A minibinder against a phage-associated protein

The target is a phage-associated protein, or possibly one domain of it.

Target sequence: MNQLVSAVEVAKLLLSYDPEREYFSDNKLISVEEDEVEPTQGNFRINKMLHICQMLHYAKYREPLFFEDLRAYKRGAIVYPIYKGFFNLYRQMLKPEEIQLNPKKKSFISKIYHYFKNYQNEQLEIFSHDDISWKQTWQRENDDDRMIINEENKKFYRDLLSHIVREVEFYQDAPIMNIN

The binder has 69 residues and meets the target with two helices.

Starting binder sequence: GRRLRPGEITNEELRELISDFYRAEIAARRAVRAADRSGAPPSEREAARSRLSRVLGEQDEIIRFAFAR

The predicted pose of the binder on its target:
């Protein structure tokens, strides 16, 4: 019950909510500044969603959702195997009921997706950069970009993000589907 | 290399394996950049690129293993 899940299963569930790949599209983002692999819109967005899921899970339950490390990338946190293998997941057309996650975790992830899919990419990037673990990791002067939650930054997740957890939980899927 | 099968390693072992490959890719990419910036001989630049290619090839296996769990 309290066992960590794989970020791969979380990513599969997120993609399953976007069967037309309109949100997690394979359109390339412009202006890759370094030797990094050029991210697609979907690769960027899936990693931001994974980061948000992990942060808010810790804020609500005092434990991470998935066992894979988050790593501090210039544009926010990533999960390395998802970042590198995004297209392998992108091609899979799984339905939400085919994903092996318990109903409580599916509900948690679904609410995050429906709340944050309304954010622009710039807002998602800002949210990812506001994570104190990302900030602490990015400021290191070594090559270790693994983000950690430690005694010094635990209060961030509990005190700062708790109201966002409540907003996500109260959110009804209205802004996109009920605009008219 | 190591044989990789779903269920043969724990989540913690997989996490550390992913971390090892991430560090290896970073190091290999840094070596390529260093060779290019220093104006190293073509053979040295090619050797750095070959090392990166090997790391990326091994990475594909680890990614498939991670996705098969």
């Amino acid at each position: 019950m309290n066992q960590l899940v794989s970020a791969v299963e979380v990513a599969k569930l997120l993609l399953s909510y976007d069967p037309e790949r309109e949100y997690f599209s394979d359109n390339k983002l412009i202006s890759v500044e370094e030797d990094e692999v050029e991210p697609t819109q979907g690769n960027f967005r899936i990693n931001k969603m994974l980061h948000i899921c992990q942060m808010l899970h810790y804020a609500k339950y005092r434990e991470p959702l998935f066992f894979e490390d988050l790593r501090a990338y210039k544009r926010g946190a990533i999960v390395y195997p998802i970042y590198k293998g995004f297209f392998n997941l992108y091609r899979q057309m799984l339905k939400p009921e085919e994903i092996q996650l318990n109903p409580k975790k599916k509900s948690f992830i679904s609410k995050i997706y429906h709340y944050f899919k309304n954010y622009q990419n710039e807002q998602l990037e800002i949210f990812s950069h506001d994570d104190i673990s990302w900030k602490q990791t990015w400021q290191r002067e070594n090559d270790d970009d693994r983000m950690i939650i430690n005694e010094e930054n635990k209060k961030f997740y509990r005190d700062l993000l708790s109201h966002i957890v409540r907003e996500v939980e109260f959110y009804q899927d209205a802004p996109i589907m009920n605009i008219n | 290399g190591r044989r990789l099968r779903p269920g043969e390693i724990t989540n913690e072992e997989l996490r550390e394996l992913i971390s090892d490959f991430y560090r290896a890719e970073i190091a290999a990419r840094r070596a390529v950049r260093a060779a290019d910036r220093s104006g190293a001989p073509p053979s040295e630049r090619e050797a750095a690129r070959s090392r990166l290619s090997r790391v990326l090839g091994e990475q594909d296996e680890i990614i498939r293993f991670a996705f098969a769990r």

The site runs from a largely nonpolar helical patch on the target (V8, Y80, P81, G85 and L89, with K84 and N88 alongside), past a loop carrying F67, E68 and D69 and a strand carrying R71, to an acidic loop around D143 to D145. Both chains have a phenylalanine at position 67.

All structures and outcomes here are model predictions, untested by experiment. Each round mutates the template, meaning the best design so far, and is compared with it.

1. Per the model, S19Y with R33K probably lowers affinity for the target. Binder S19, in the first helix, hydrogen-bonds to target R71. The tyrosine instead lies against target R71 and R146 and hydrogen-bonds to D144, while binder R15 loses its packing against target D69. Position 33 has no lasting contact with either side chain. The ring may disturb its surroundings, but the contacts give no clear explanation. The template is unchanged.

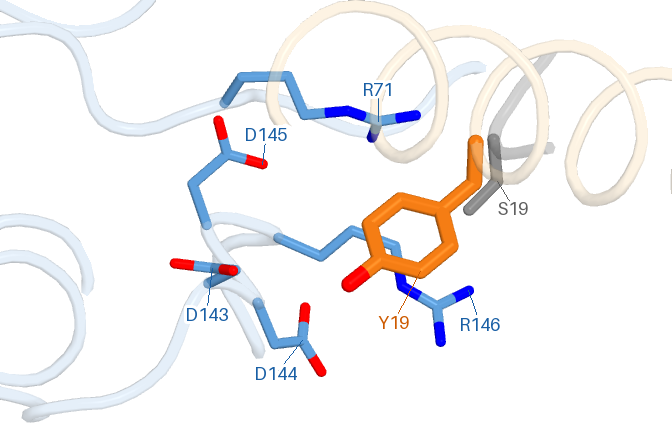
S19Y near target R71, D144 and R146, with the old side chain in gray, the new one in orange and target residues in blue. These views use one predicted model apiece and draw its polar contacts as dashes; a bond that most other predictions lack is treated as absent in the text.

2. The N11M, Q59M and I63H variant is predicted to engage the target far less strongly than the template does. In the template, binder N11 rests on target F67, while Q59 and I63 in the second helix flank target K84, and Q59 hydrogen-bonds to Y80. The model cannot place the variant reliably. Methionine cannot replace the amide's hydrogen bond and histidine is more polar than isoleucine, but no single mutation can be blamed. All three are dropped.

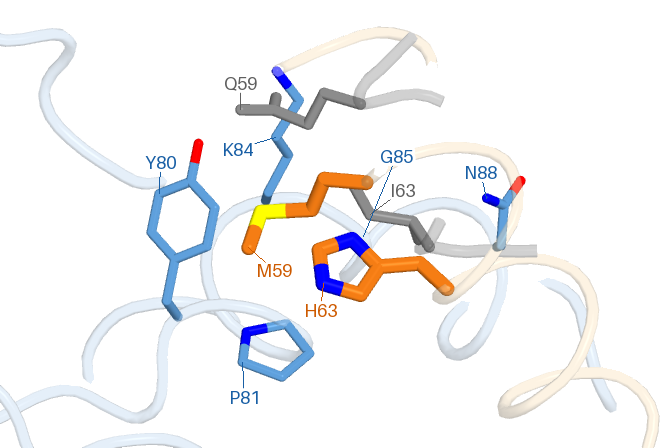
I63H and Q59M beside target Y80, P81 and K84.

3. As a variant of the template, N11W is a much weaker predicted binder. The small asparagine fits against target F67, whereas tryptophan leaves the binding geometry uncertain. An aromatic partner might seem to suit a phenylalanine, but the indole is probably too bulky for this spot. N11 stays.

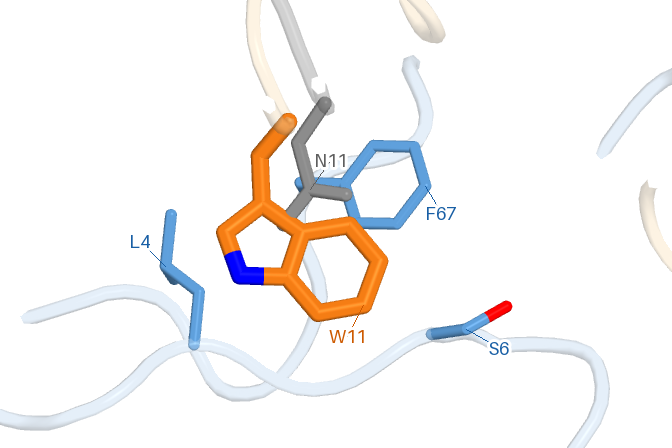
N11W near target L4, S6 and F67.

4. R15K, Y22S and I26F together are a probable improvement in modelled binding. Binder K15 still lies on target F67, giving up the arginine's salt bridge to D69 but also its closeness to the positive R146. Binder S22 keeps contact with target R71 and Y80 and loses the tyrosine's hold on D145. Binder F26 reaches target D143, where isoleucine had no regular partner. In the second helix, I63 gains contact with target G85 and A66 with P81. Shrinking position 22 may let the helices seat more closely, though the credit belongs to the set. This becomes the template.

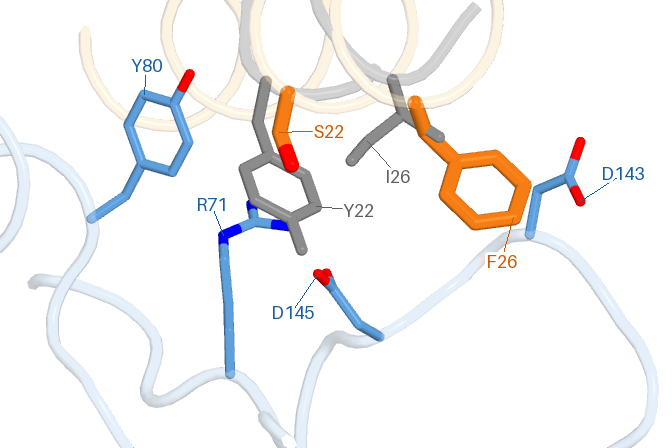
Y22S and I26F with target R71, Y80, D143 and D145.

5. The model suggests that N11T, R29Y and R30K together lower affinity sharply. Binder T11 loses the contact with target F67. Y29 removes a positive charge near target K84 but finds no partner, and K30 swaps a salt bridge with target D143 for a hydrogen bond to the N142 backbone. Binder S22 and Q59 gain hydrogen bonds to target D145 and Y80, while Q59 comes off K84. The lost packing and salt bridge plausibly outweigh these gains, and the variant is set aside.

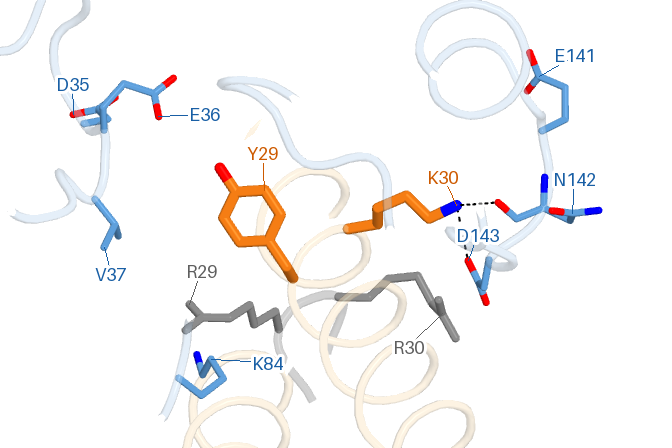
R30K and R29Y near target K84, N142 and D143.

6. The N11L and F26N variant engages the target about as strongly as the template in the prediction. Binder L11, similar in size to asparagine, keeps the contact with target F67. Binder N26 stays against target D143 and adds hydrogen bonds to its backbone and to D145. Binder R23 now meets target D144, and Q59 bonds to Y80. The acidic loop seems to accept a neutral hydrogen-bond donor in place of a ring, although the mutations could offset each other. Neither is kept.

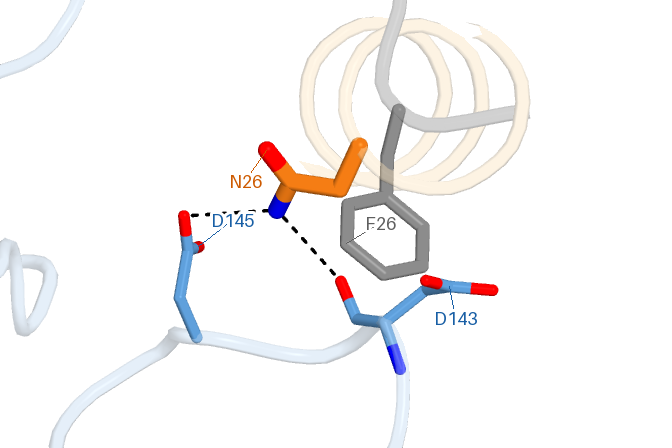
F26N beside target D143 and D145.

7. With R23Y and R30Y, the design is expected to be a far weaker binder. Binder R23 sits near the like-charged target R146, and R30 forms a salt bridge with D143. With tyrosine at both positions, no dependable complex emerges. Removing two positive charges opposite an acidic loop may cost more than relieving one repulsion gains. Both arginines remain.

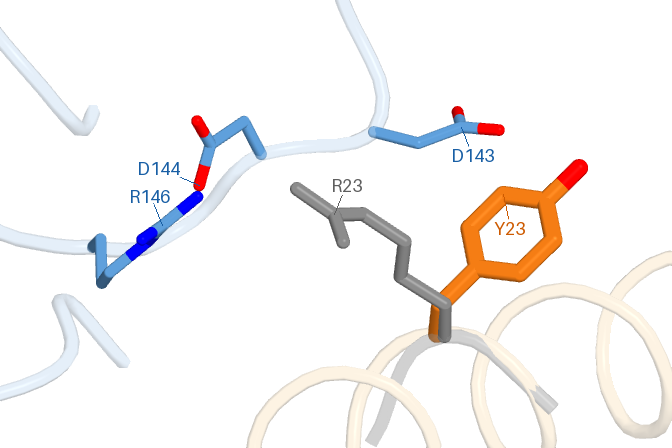
R23Y, laid onto the template's pose, near target D143, D144 and R146.

8. K15W with S22L is a probable severe impairment of predicted binding. Binder K15 lies along target F67, and S22 fits against R71 and Y80. The model finds no convincing placement once both are larger and more hydrophobic. Crowding is possible, but position 22 held a tyrosine in the starting design, so size there is not a sufficient explanation. The template stands.

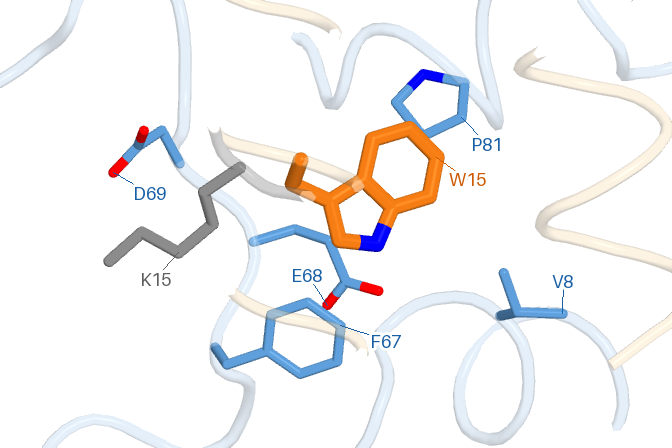
K15W, laid onto the template's pose, among target F67, E68, D69 and P81.

9. Per the model, R29K probably leaves affinity about where it is. Arginine and lysine at this first-helix position both put a positive charge close to target K84, so the swap appears to change little electrostatically. R29 is retained.

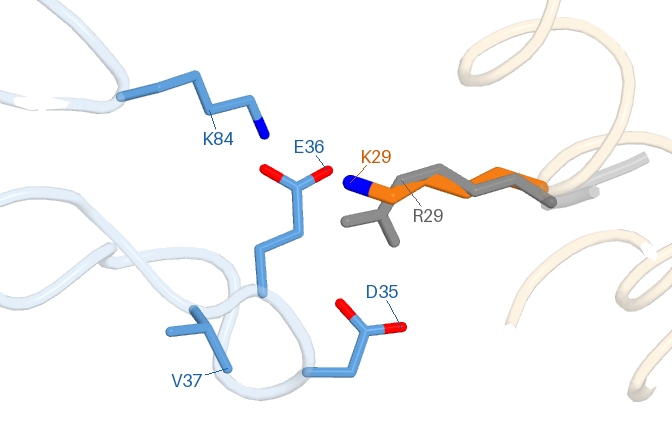
R29K near target D35, E36, V37 and K84.

10. The R69Y variant is computed to engage the target roughly as strongly as the template. The binder's terminal arginine has no consistent contact. The tyrosine settles on target V8, G85 and L89, hydrogen-bonds to the P81 backbone and uses its own backbone to bond to Q92. The binder shifts, so that S22 gains hydrogen bonds to target Y73 and D145 while N11, L14 and K15 all leave target F67. Gains on one patch seem to be paid for on another, and the mutation is not adopted.

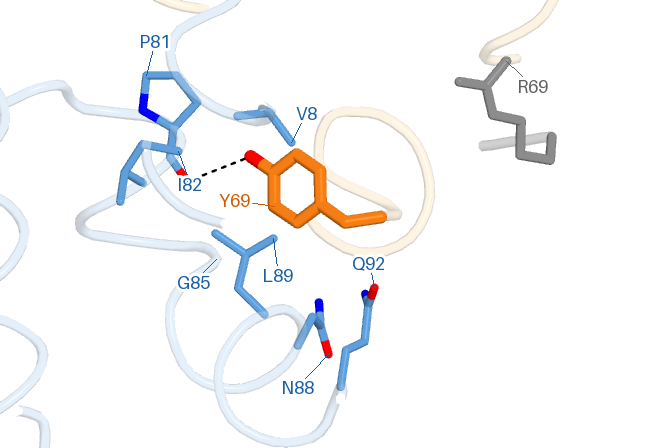
R69Y, with the old binder laid onto the new pose, beside target V8, P81, G85, L89 and Q92.

11. Carrying E25Y and F67A, the design is a much weaker binder in the model. Binder E25 hydrogen-bonds to target Y80 and pairs with K84, while binder F67 covers target V8, G85, N88 and L89. The variant has no well-defined bound position. Tyrosine removes the charge pair and alanine is too short to cover the patch, so either loss could be responsible. Both mutations are discarded.

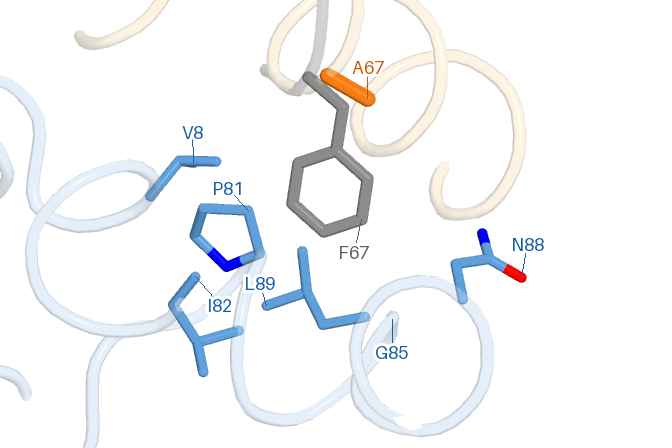
Binder F67A, laid onto the template's pose, facing target V8, G85, N88 and L89.

12. I18R is a probable large setback for modelled affinity. Binder I18, in the first helix, sits against target Y80 and P81, and with arginine the model cannot settle on a complex. The likely cause is a positive charge forced onto a nonpolar surface, close to target R71. The template keeps its isoleucine.

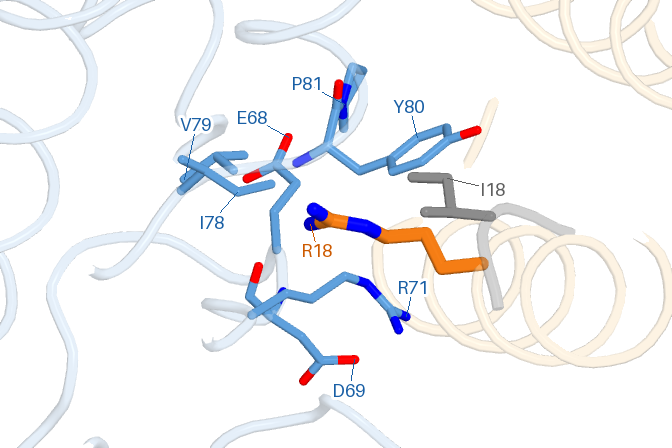
I18R, laid onto the template's pose, near target R71, Y80 and P81.

13. According to the model, I18Y probably boosts affinity. Where isoleucine touches target Y80 and P81, the tyrosine spans F67, E68 and P81, and the binder shifts. Binder E25 gains a salt bridge with target R71 and loses its bond to Y80, F26 moves against R71, and the L56 backbone bonds to K84. Binder S22 leaves target Y80, and R23 moves clear of R146. A broad, uncharged ring appears to suit this surface, and the new seating may help too. I18Y joins the template.

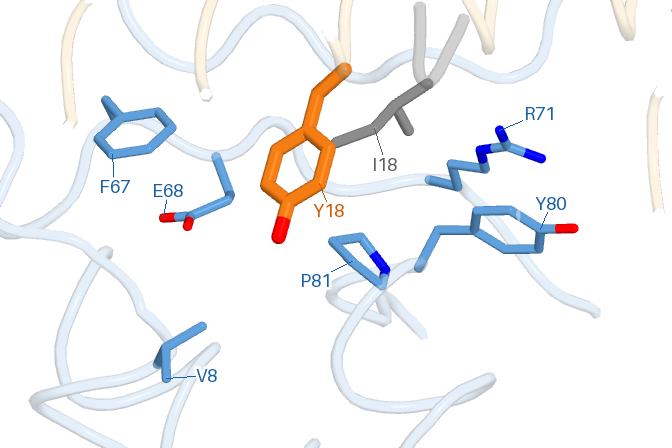
I18Y among target F67, E68, Y80 and P81.

14. The Y18Q and F26D variant is predicted to hold the target much less strongly than the template. Binder Q18 touches and hydrogen-bonds to target E68 but lets go of F67 and P81. Binder D26 forms a salt bridge with target R146, replacing the ring's packing on R71, D145 and M147, and F21 loses target Y80. The new polar links apparently cannot repay the lost packing, and aspartate may also be repelled by the acidic loop. Both rings stay.

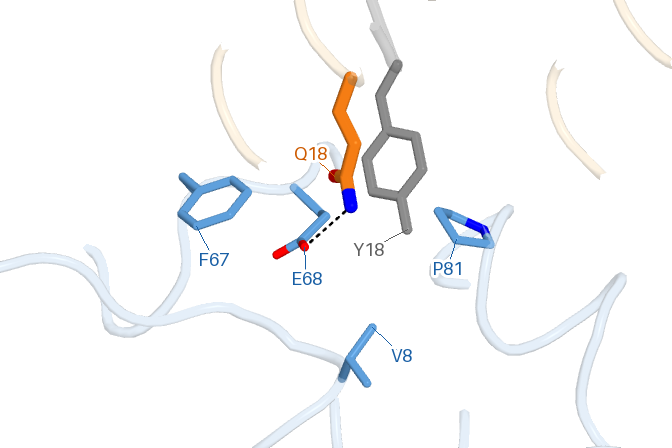
Y18Q near target F67, E68 and P81.

15. With L14W and F67I, the design is a stronger predicted binder. Binder L14 touches only target F67, whereas W14 also reaches P81 and hydrogen-bonds to S6 and E68. Binder I67 gives up the phenylalanine's contacts with target P81 and I82 but still covers V8, G85, N88 and L89, and its backbone bonds to K12 as well as Q92. Binder Y18 adds packing and hydrogen bonds with target D69, while N11 leaves target F67 and F21 leaves Y80. The smaller residue at 67 may make room for tryptophan at P81, though neither mutation is tried alone. Both enter the template.

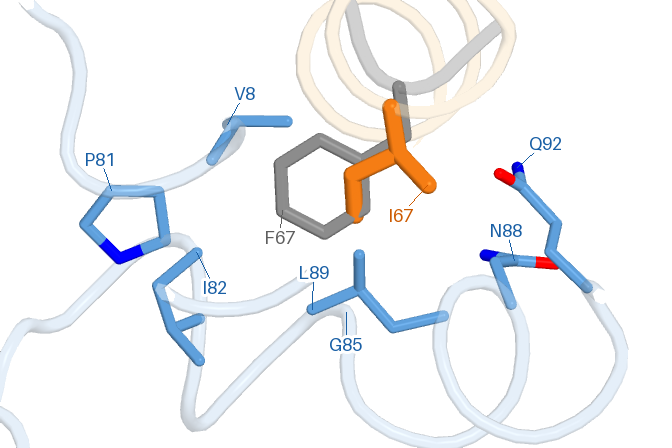
Binder F67I against target V8, G85, N88, L89 and Q92.

The best design overall is that of round 15, carrying L14W, R15K, I18Y, Y22S, I26F and F67I. It is predicted to bind far better than the starting design, with a confidently modelled interface.

Final binder sequence: GRRLRPGEITNEEWKELYSDFSRAEFAARRAVRAADRSGAPPSEREAARSRLSRVLGEQDEIIRFAIAR

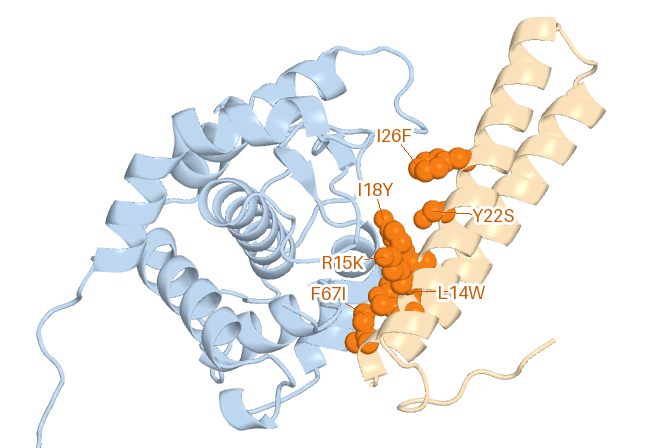
The whole final complex, with the target in pale blue, the binder in pale orange and side chains that differ from the start as orange spheres.

The predictions favor a binder that covers target F67 and P81 with aromatic side chains able to hydrogen-bond, here W14 and Y18, with K15 alongside. Tyrosine at 18 is the one gain traced to a single mutation. They also favor a substantial hydrophobic residue at binder 67 for the target's V8, G85 and L89 patch, isoleucine at 63 against target P81 and K84, and a phenylalanine at 26 between target R71 and the acidic loop.

Around this core, the favored design complements the target's charges and polar groups: binder E25 pairs with target R71, D60 with K84, and R33 with D143 and D144, while Q59 hydrogen-bonds to Y80 and K84. The clearest things to avoid are tryptophan at binder 11 and arginine at 18. With less certainty, since the mutations come in groups, the predictions also disfavor cutting 67 down to alanine, replacing the rings at 18 and 26 with glutamine and aspartate, and removing the arginines that face the acidic loop.